Student: The target is the bacterial leucine-responsive regulatory protein. Where does this 94-residue minibinder sit on it?

Target sequence: MRTLDETDLRILRAMQSDGALSVTEIAERAGISQSPCSRRIASLQNDGIIKGKRTMLDRRKLGFDTLVIVRIKLVSHEAENLEKFKQAVRKIPEIQIALLVLGDFDFYLRMIVEDIEHYQRLLQDQLVTLPGVREMQSSVILEVVKDTNALPI

Starting binder: SHDKSYDIPIDFEGLQRAKANGDEASLAEFRQFFRIANLALKFVMEMAKLGLTDEEFERRAREHAERMKREEGLTDAEAALMFDMEMKFWDRIQ

This is the structural model for those sequences.
Amino acid sequence: MRTLDETDLRILRAMQSDGALSVTEIAERAGISQSPCSRRIASLQNDGIIKGKRTMLDRRKLGFDTLVIVRIKLVSHEAENLEKFKQAVRKIPEIQIALLVLGDFDFYLRMIVEDIEHYQRLLQDQLVTLPGVREMQSSVILEVVKDTNALPI
Amino acid sequence: SHDKSYDIPIDFEGLQRAKANGDEASLAEFRQFFRIANLALKFVMEMAKLGLTDEEFERRAREHAERMKREEGLTDAEAALMFDMEMKFWDRIQ
Repeated sequence: MRTLDETDLRILRAMQSDGALSVTEIAERAGISQSPCSRRIASLQNDGIIKGKRTMLDRRKLGFDTLVIVRIKLVSHEAENLEKFKQAVRKIPEIQIALLVLGDFDFYLRMIVEDIEHYQRLLQDQLVTLPGVREMQSSVILEVVKDTNALPI
Repeated sequence: SHDKSYDIPIDFEGLQRAKANGDEASLAEFRQFFRIANLALKFVMEMAKLGLTDEEFERRAREHAERMKREEGLTDAEAALMFDMEMKFWDRIQ
């Protein structure tokens, strides 16, 4: 396993802060010249540390005004029932995150919708038919206080 | 830290039964509740942009409830529900 040095970390910090930076700009922030910076980036990509780039979109300008947290308790934890539930969840594009958790419920979902009426239609048409659901609690998010994908490196 | 949120009071088992049985009256009540919640949330989010005091917000929320009876056909009970939701949403985002 490749050991990351401080220059590697400076490169990664720069890239996390702004995905549109050129190699030249990343190199400046990392304190090295462009050629060694390019080689380090290629190495980090080849090692799978850099997994790719994604465009950040403004959800409200695209009409996705509402986030909903959904907590689910299943009737059974048998592997077949868990897998059926997971497969059903994977097919719903409005579910951005689905986590199997330990605690009072089994799954935690974060959903994005246009508005509360859109959530109502999803709930009635798709969520009530999810396999093996015993309980479902839904919470509308009123304020996002913090939402970052940045790793604290 | 958790985002500020509002727990939607949903009888999930009741909704499952209503859907399975074709209970359109229950499904219609379900849709109307969410329609009212949607009107309330949209109003509060617009008011949050204005820097209102609590007193100013409450006055506007009362006017909004009366307007929605005229414009959206809400009953007195539905407008009261909407106002209650609006006050709860406002309190949570302060």

Tutor: It covers a helical surface from Ile116 to Val128 and pairs with the neighboring target strand around Ser138 to Glu143. All structures and outcomes here are predicted rather than measured. Residues numbered above 100 are the target's, and lower ones are the binder's unless I say otherwise. Each mutant is compared with the baseline, the best design so far.

Student: What does F12I do?

Tutor: Phe12, in the binder's first helix, nestles among Leu123, Val128, Val133 and Met136. The mutation is expected to reduce affinity. Isoleucine no longer reaches Leu123, so it probably fills this hydrophobic patch less completely.

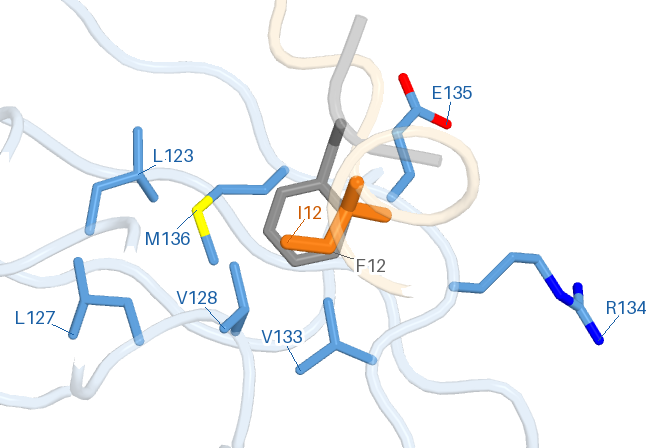
F12I, with the old side chain gray, the new one orange, and target residues including Leu123, Val128 and Met136 blue. These views use one predicted model apiece and draw its polar contacts as dashes; some don't hold up in repeat predictions, and the text doesn't count them.

Student: And I10T?

Tutor: Ile10, in a loop, rests on Leu123. The swap is predicted to be harmless, though no gain, so the baseline stays. Threonine only grazes Leu123, suggesting that isoleucine's contact contributes little.

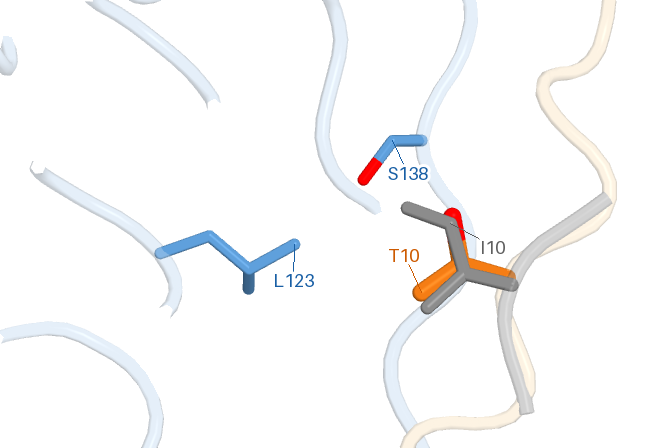
I10T beside target Leu123 and Ser138.

Student: How about K4Q+F12I+N38D?

Tutor: Besides Phe12 in its patch, this changes strand residue Lys4, which pairs with the target backbone and salt-bridges Glu143, and second-helix Asn38, which hydrogen-bonds to Glu117 and the Ile116 backbone. The calculation disfavors it. Gln4 disengages, Ile12 keeps only Met136, and Asp38 brings negative charge near Asp115 and Glu117. Repulsion and lost packing may both contribute.

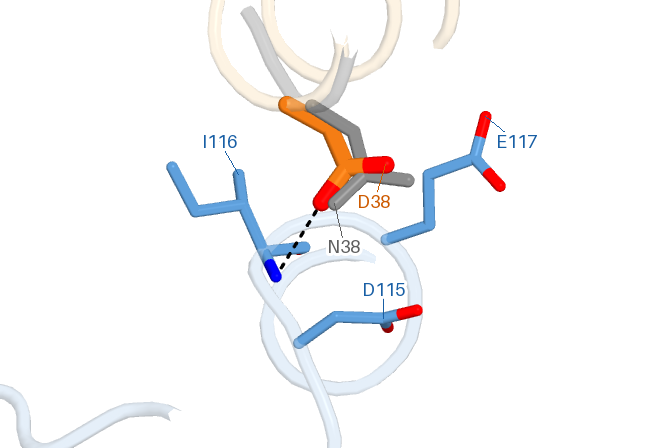
N38D beside target Asp115, Ile116 and Glu117.

Student: What about Y6I+R35Y+F89R?

Tutor: Tyr6 pairs with the Val140 backbone and touches Leu142. Arg35 brushes Glu117, and Phe89, in the fourth helix, brushes Leu142. This set is predicted to be harmful. Ile6 retains tyrosine's contacts, but Tyr35 and Arg89 find no steady partner, and Lys4 and Asn38 each lose a hydrogen bond. The cost may be shared.

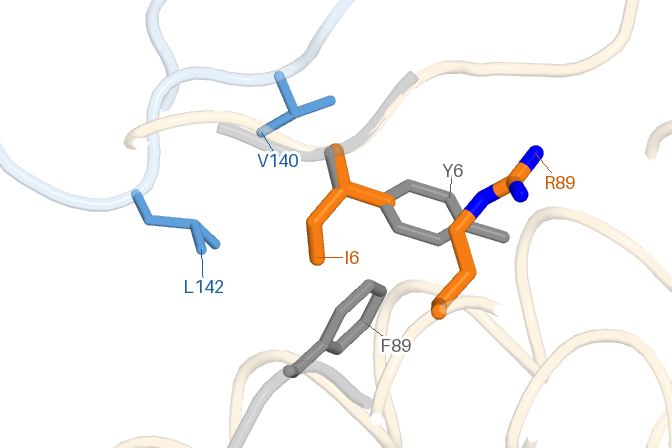
Y6I and F89R near target Val140 and Leu142.

Student: And L15F+K19R+L27A?

Tutor: In the first helix, Leu15 lies against Leu123 and Val128, while Lys19 bonds to Asp125 and the Gln124 backbone. Leu27, in the second, touches Gln124. The mutations are expected to reduce affinity sharply. Phe15 trades Leu123 for Gln124, Arg19 touches only Val128, and Ala27 loses contact, probably loosening the hold on the target helix.

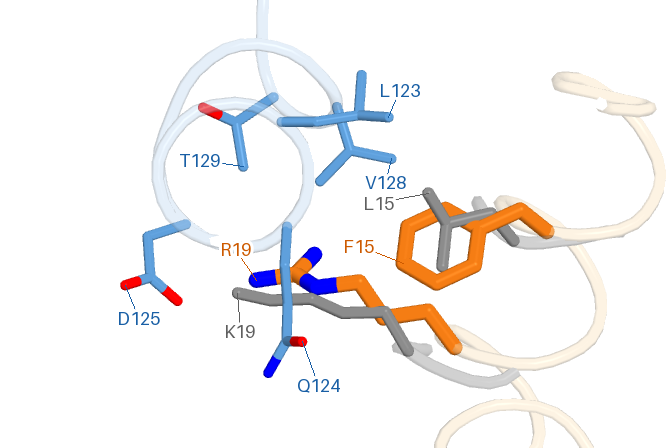
K19R and L15F near target Leu123, Gln124, Asp125 and Val128.

Student: What happens with I10Y?

Tutor: Ile10 touches just Leu123. Tyrosine is expected to enhance affinity, and it joins the baseline. It keeps Leu123 while reaching Ser138 with both packing and a hydrogen bond, so the larger ring seems to span the target's helix and strand.

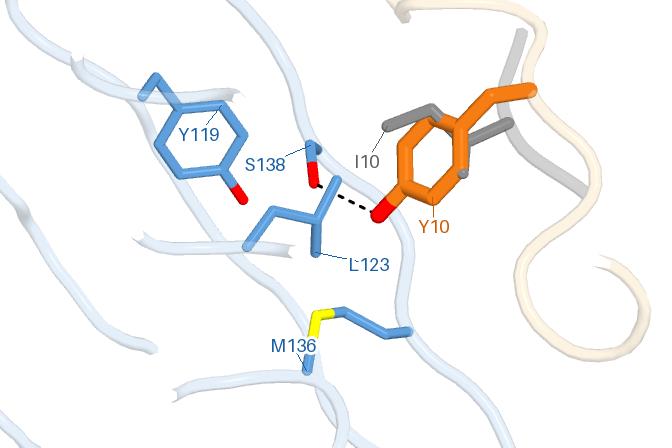
I10Y among target Tyr119, Leu123, Met136 and Ser138.

Student: How does Y6S+F30I+K42L fare?

Tutor: Tyr6 holds Val140 and Leu142. On the second helix, Phe30 skims Gln120 and Lys42 salt-bridges Asp115. The calculation strongly disfavors this mutant. It cannot be placed reliably on the target, so blaming lost packing and charge pairing is only a guess.

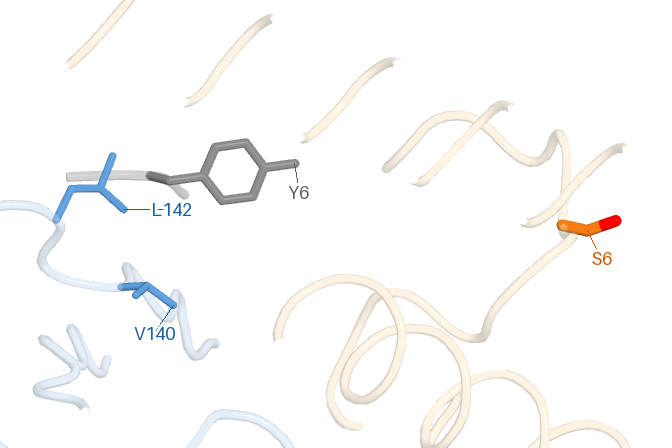
Y6S laid onto the earlier design's pose, near target Val140 and Leu142.

Student: And Y6F+L15W+K19H?

Tutor: Tyr6 lies along the target strand, Leu15 meets Leu123 and Val128, and Lys19 pairs with Asp125. The combination is predicted to be very harmful. Phe6 and Trp15 preserve the old contacts, but His19 lacks the salt bridge, and Trp15 reaches Gln124 as Leu27 leaves it. Lost charge and crowding are plausible causes.

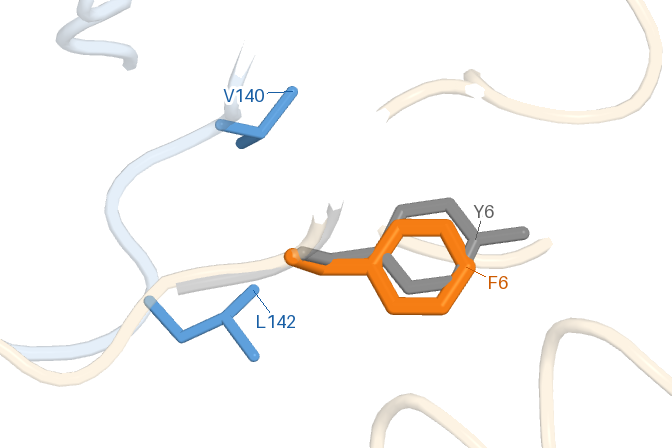
Y6F beside target Val140 and Leu142.

Student: What of L15F+N38K+I93V?

Tutor: Leu15 sits on Leu123 and Val128, Asn38 bonds to Ile116 and Glu117, and fourth-helix Ile93 touches Leu142. These changes are expected to reduce affinity greatly. Lys38 gains salt bridges to Asp115 and Glu117 but drops the Ile116 backbone bond. Val93 loses Leu142, and the Lys19 and Lys42 salt bridges vanish. The new charge pairs apparently cannot compensate.

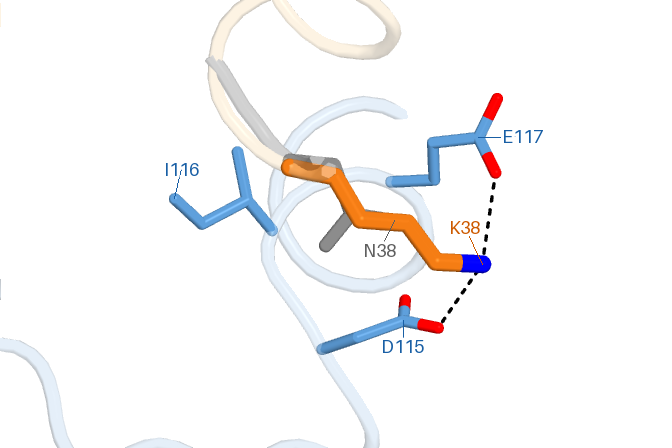
N38K beside target Asp115, Ile116 and Glu117.

Student: And L41H?

Tutor: Leu41, on the second helix, leans against Ile116. Histidine is favored by the calculation and carried forward. It touches Val140 as well as Ile116, so its flat ring may fit better between them.

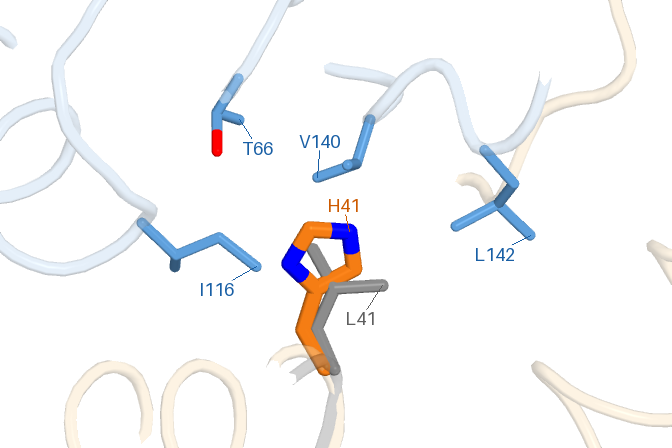
L41H among target Thr66, Ile116, Val140 and Leu142.

Student: What does F89M do?

Tutor: Phe89 rests against Leu142 in this baseline. The mutation is predicted to be very harmful. The binder adopts a different pose, with Met89 over Leu123, Gln124 and Val128. The local contacts don't explain so large a move.

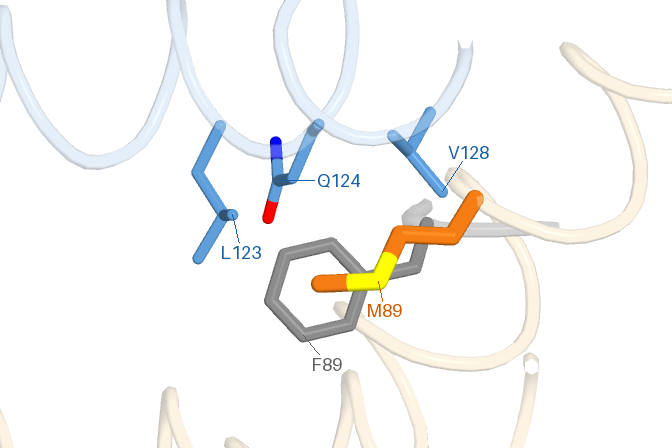
F89M near target Leu123, Gln124 and Val128, with the old binder laid onto the new pose.

Student: And I93L?

Tutor: Ile93 also touches Leu142. Affinity is expected to stay about level, and the baseline is unchanged. Leucine makes the same contact, presumably because it is similarly sized and hydrophobic.

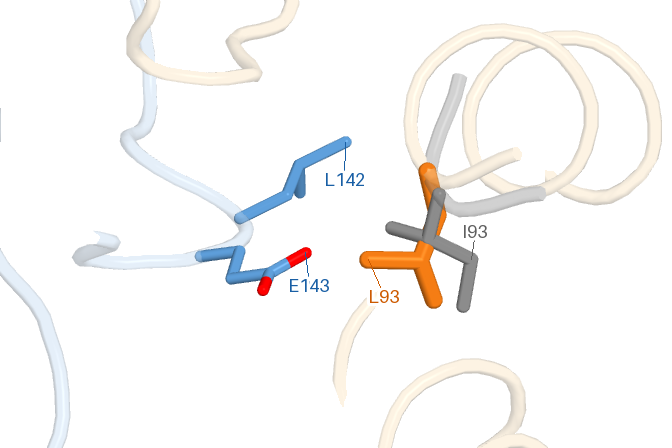
I93L beside target Leu142 and Glu143.

Student: How about Y10F+M45R+F89M?

Tutor: Tyr10 spans Leu123 and Ser138, while Phe89 contacts Leu142 and second-helix Met45 just grazes it. The trio is predicted to be helpful and becomes the baseline. Phe10 keeps Leu123 without the Ser138 bond, Arg45 brushes target Asp65 and Thr66, and Met89 stays on Leu142. Added packing by Phe12 and Ala37 may help, but no single mutation can take the credit. The effect of F89M seems to depend on context.

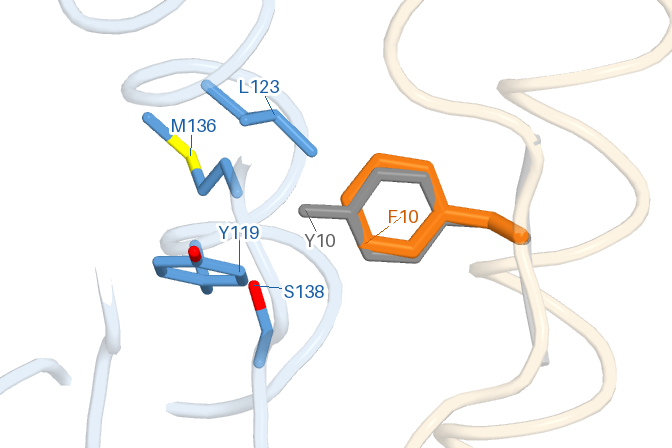
Y10F among target Tyr119, Leu123, Met136 and Ser138.

Student: What happens with F34P?

Tutor: Phe34 reaches from the second helix to Ile116, Tyr119, Gln120 and Leu123. Proline is heavily disfavored by the calculation. Only the Gln120 contact survives. Losing the ring probably leaves a gap, and proline may also distort the helix.

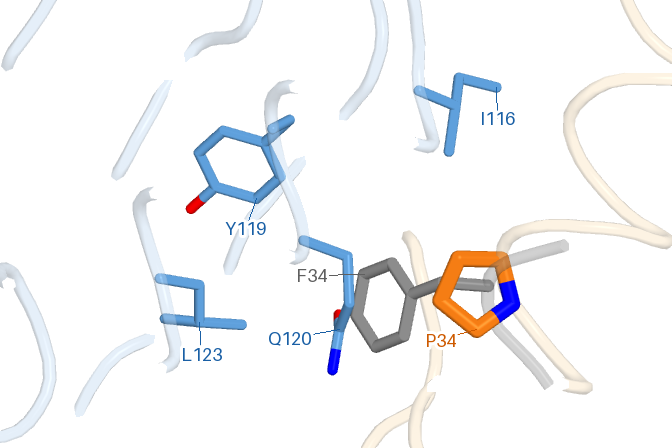
F34P facing target Ile116, Tyr119, Gln120 and Leu123.

Student: And Y6W?

Tutor: Tyr6 now lies against Val140 and Leu142, still bonded to the Val140 backbone. The change is predicted to be neutral, so tyrosine stays. Tryptophan reproduces those contacts, and its extra bulk appears to add little.

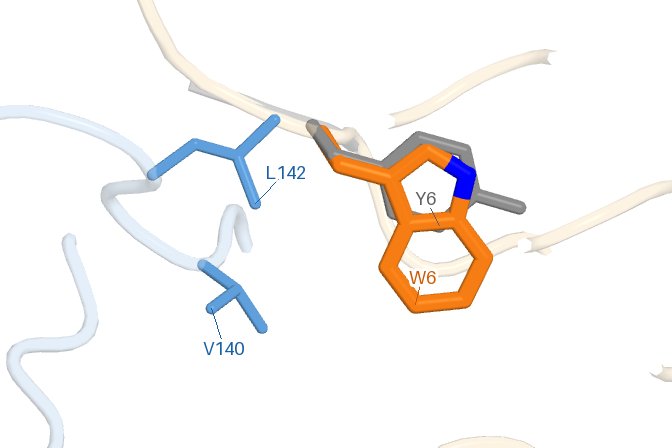
Y6W beside target Val140 and Leu142.

Student: What about H2D?

Tutor: His2, in the opening loop, has no stable target partner. The calculation is essentially indifferent, and the baseline holds. Aspartate finds no partner either, which likely explains the tolerance.

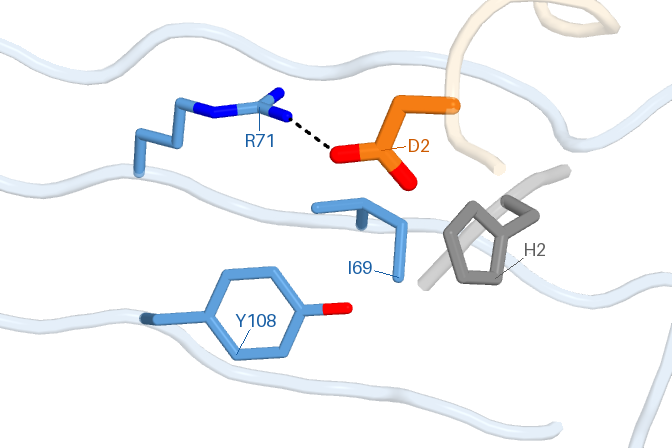
H2D with target Ile69, Arg71 and Tyr108, the old binder laid onto the new pose.

Student: How does I8T+F34V+M89F fare?

Tutor: Loop residue Ile8 pairs with the Ser138 backbone, Phe34 covers the target helix, and Met89 touches Leu142. Together the mutations are expected to reduce affinity severely. No dependable placement emerges. Losing the Phe34 ring is a suspect, given F34P, but it isn't isolated here.

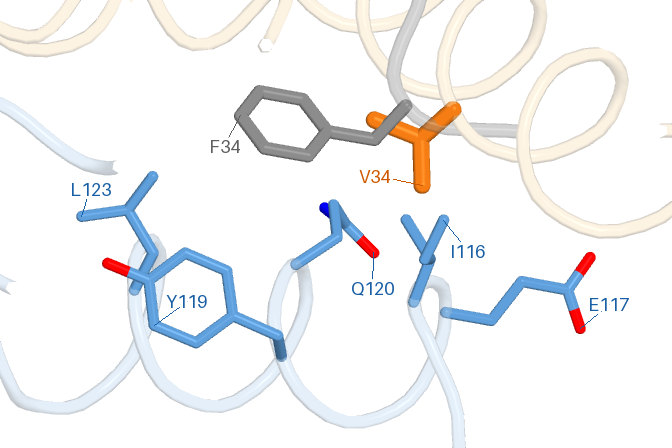
F34V near target Ile116, Tyr119, Gln120 and Leu123.

Student: And K4R+F12D+L27R?

Tutor: Lys4 holds Leu142 and Glu143, Phe12 fills its hydrophobic patch, and Leu27 meets Gln124. This mutant is predicted to be highly harmful. The binder shifts, Arg4 and Asp12 lose contact, and Arg27 lands on Leu142. A charged aspartate probably suits that oily patch poorly, though all three mutations may matter.

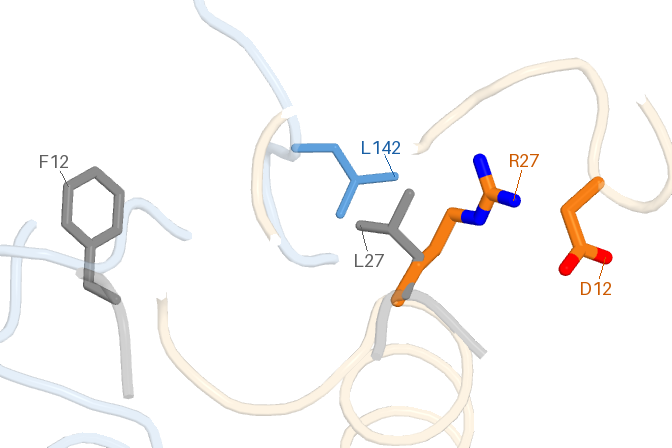
F12D and L27R with target Leu142, the old binder laid onto the new pose.

Student: Which design comes out best overall?

Tutor: The one carrying I10F+L41H+M45R+F89M relative to the start. The calculation favors it by a wide margin over the starting binder, and its interface is confidently modelled.

Final binder: SHDKSYDIPFDFEGLQRAKANGDEASLAEFRQFFRIANLAHKFVREMAKLGLTDEEFERRAREHAERMKREEGLTDAEAALMFDMEMKMWDRIQ

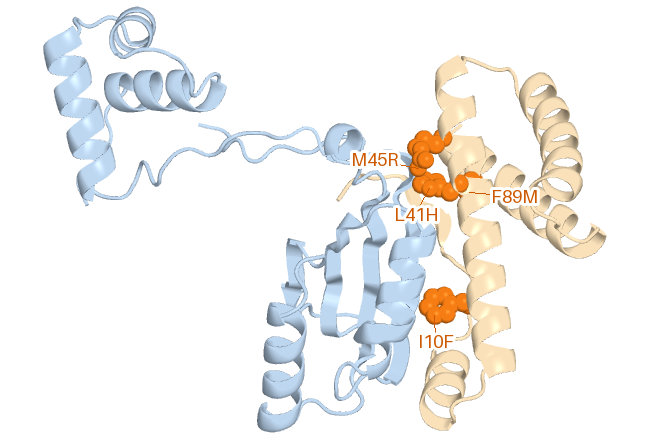
The final complex, with the target pale blue, the binder pale orange, and side chains that differ from the start as orange spheres.

Student: So what does this target want from a binder?

Tutor: The predictions favor backbone pairing with the target strand through Lys4, Tyr6 and Ile8, beside a hydrophobic cover for the target helix. Phe12 and Phe34 have the clearest support, since replacing either alone is disfavored. An aromatic ring is preferred at binder position 10, and histidine over leucine at 41. Around Leu142, position 6 accepts tyrosine or tryptophan and 93 accepts isoleucine or leucine, while methionine at 89 is favored only alongside other changes.

At the polar rim, the favored designs keep Lys4, Lys19 and Lys42 opposite Glu143, Asp125 and Asp115, with Asn38 bonding to the Ile116 backbone. The predictions argue against shrinking the rings at 12 and 34. More tentatively, because those mutations come in groups, they also argue against charge at 12 or 38, bulky aromatics at 15, and replacing Lys19.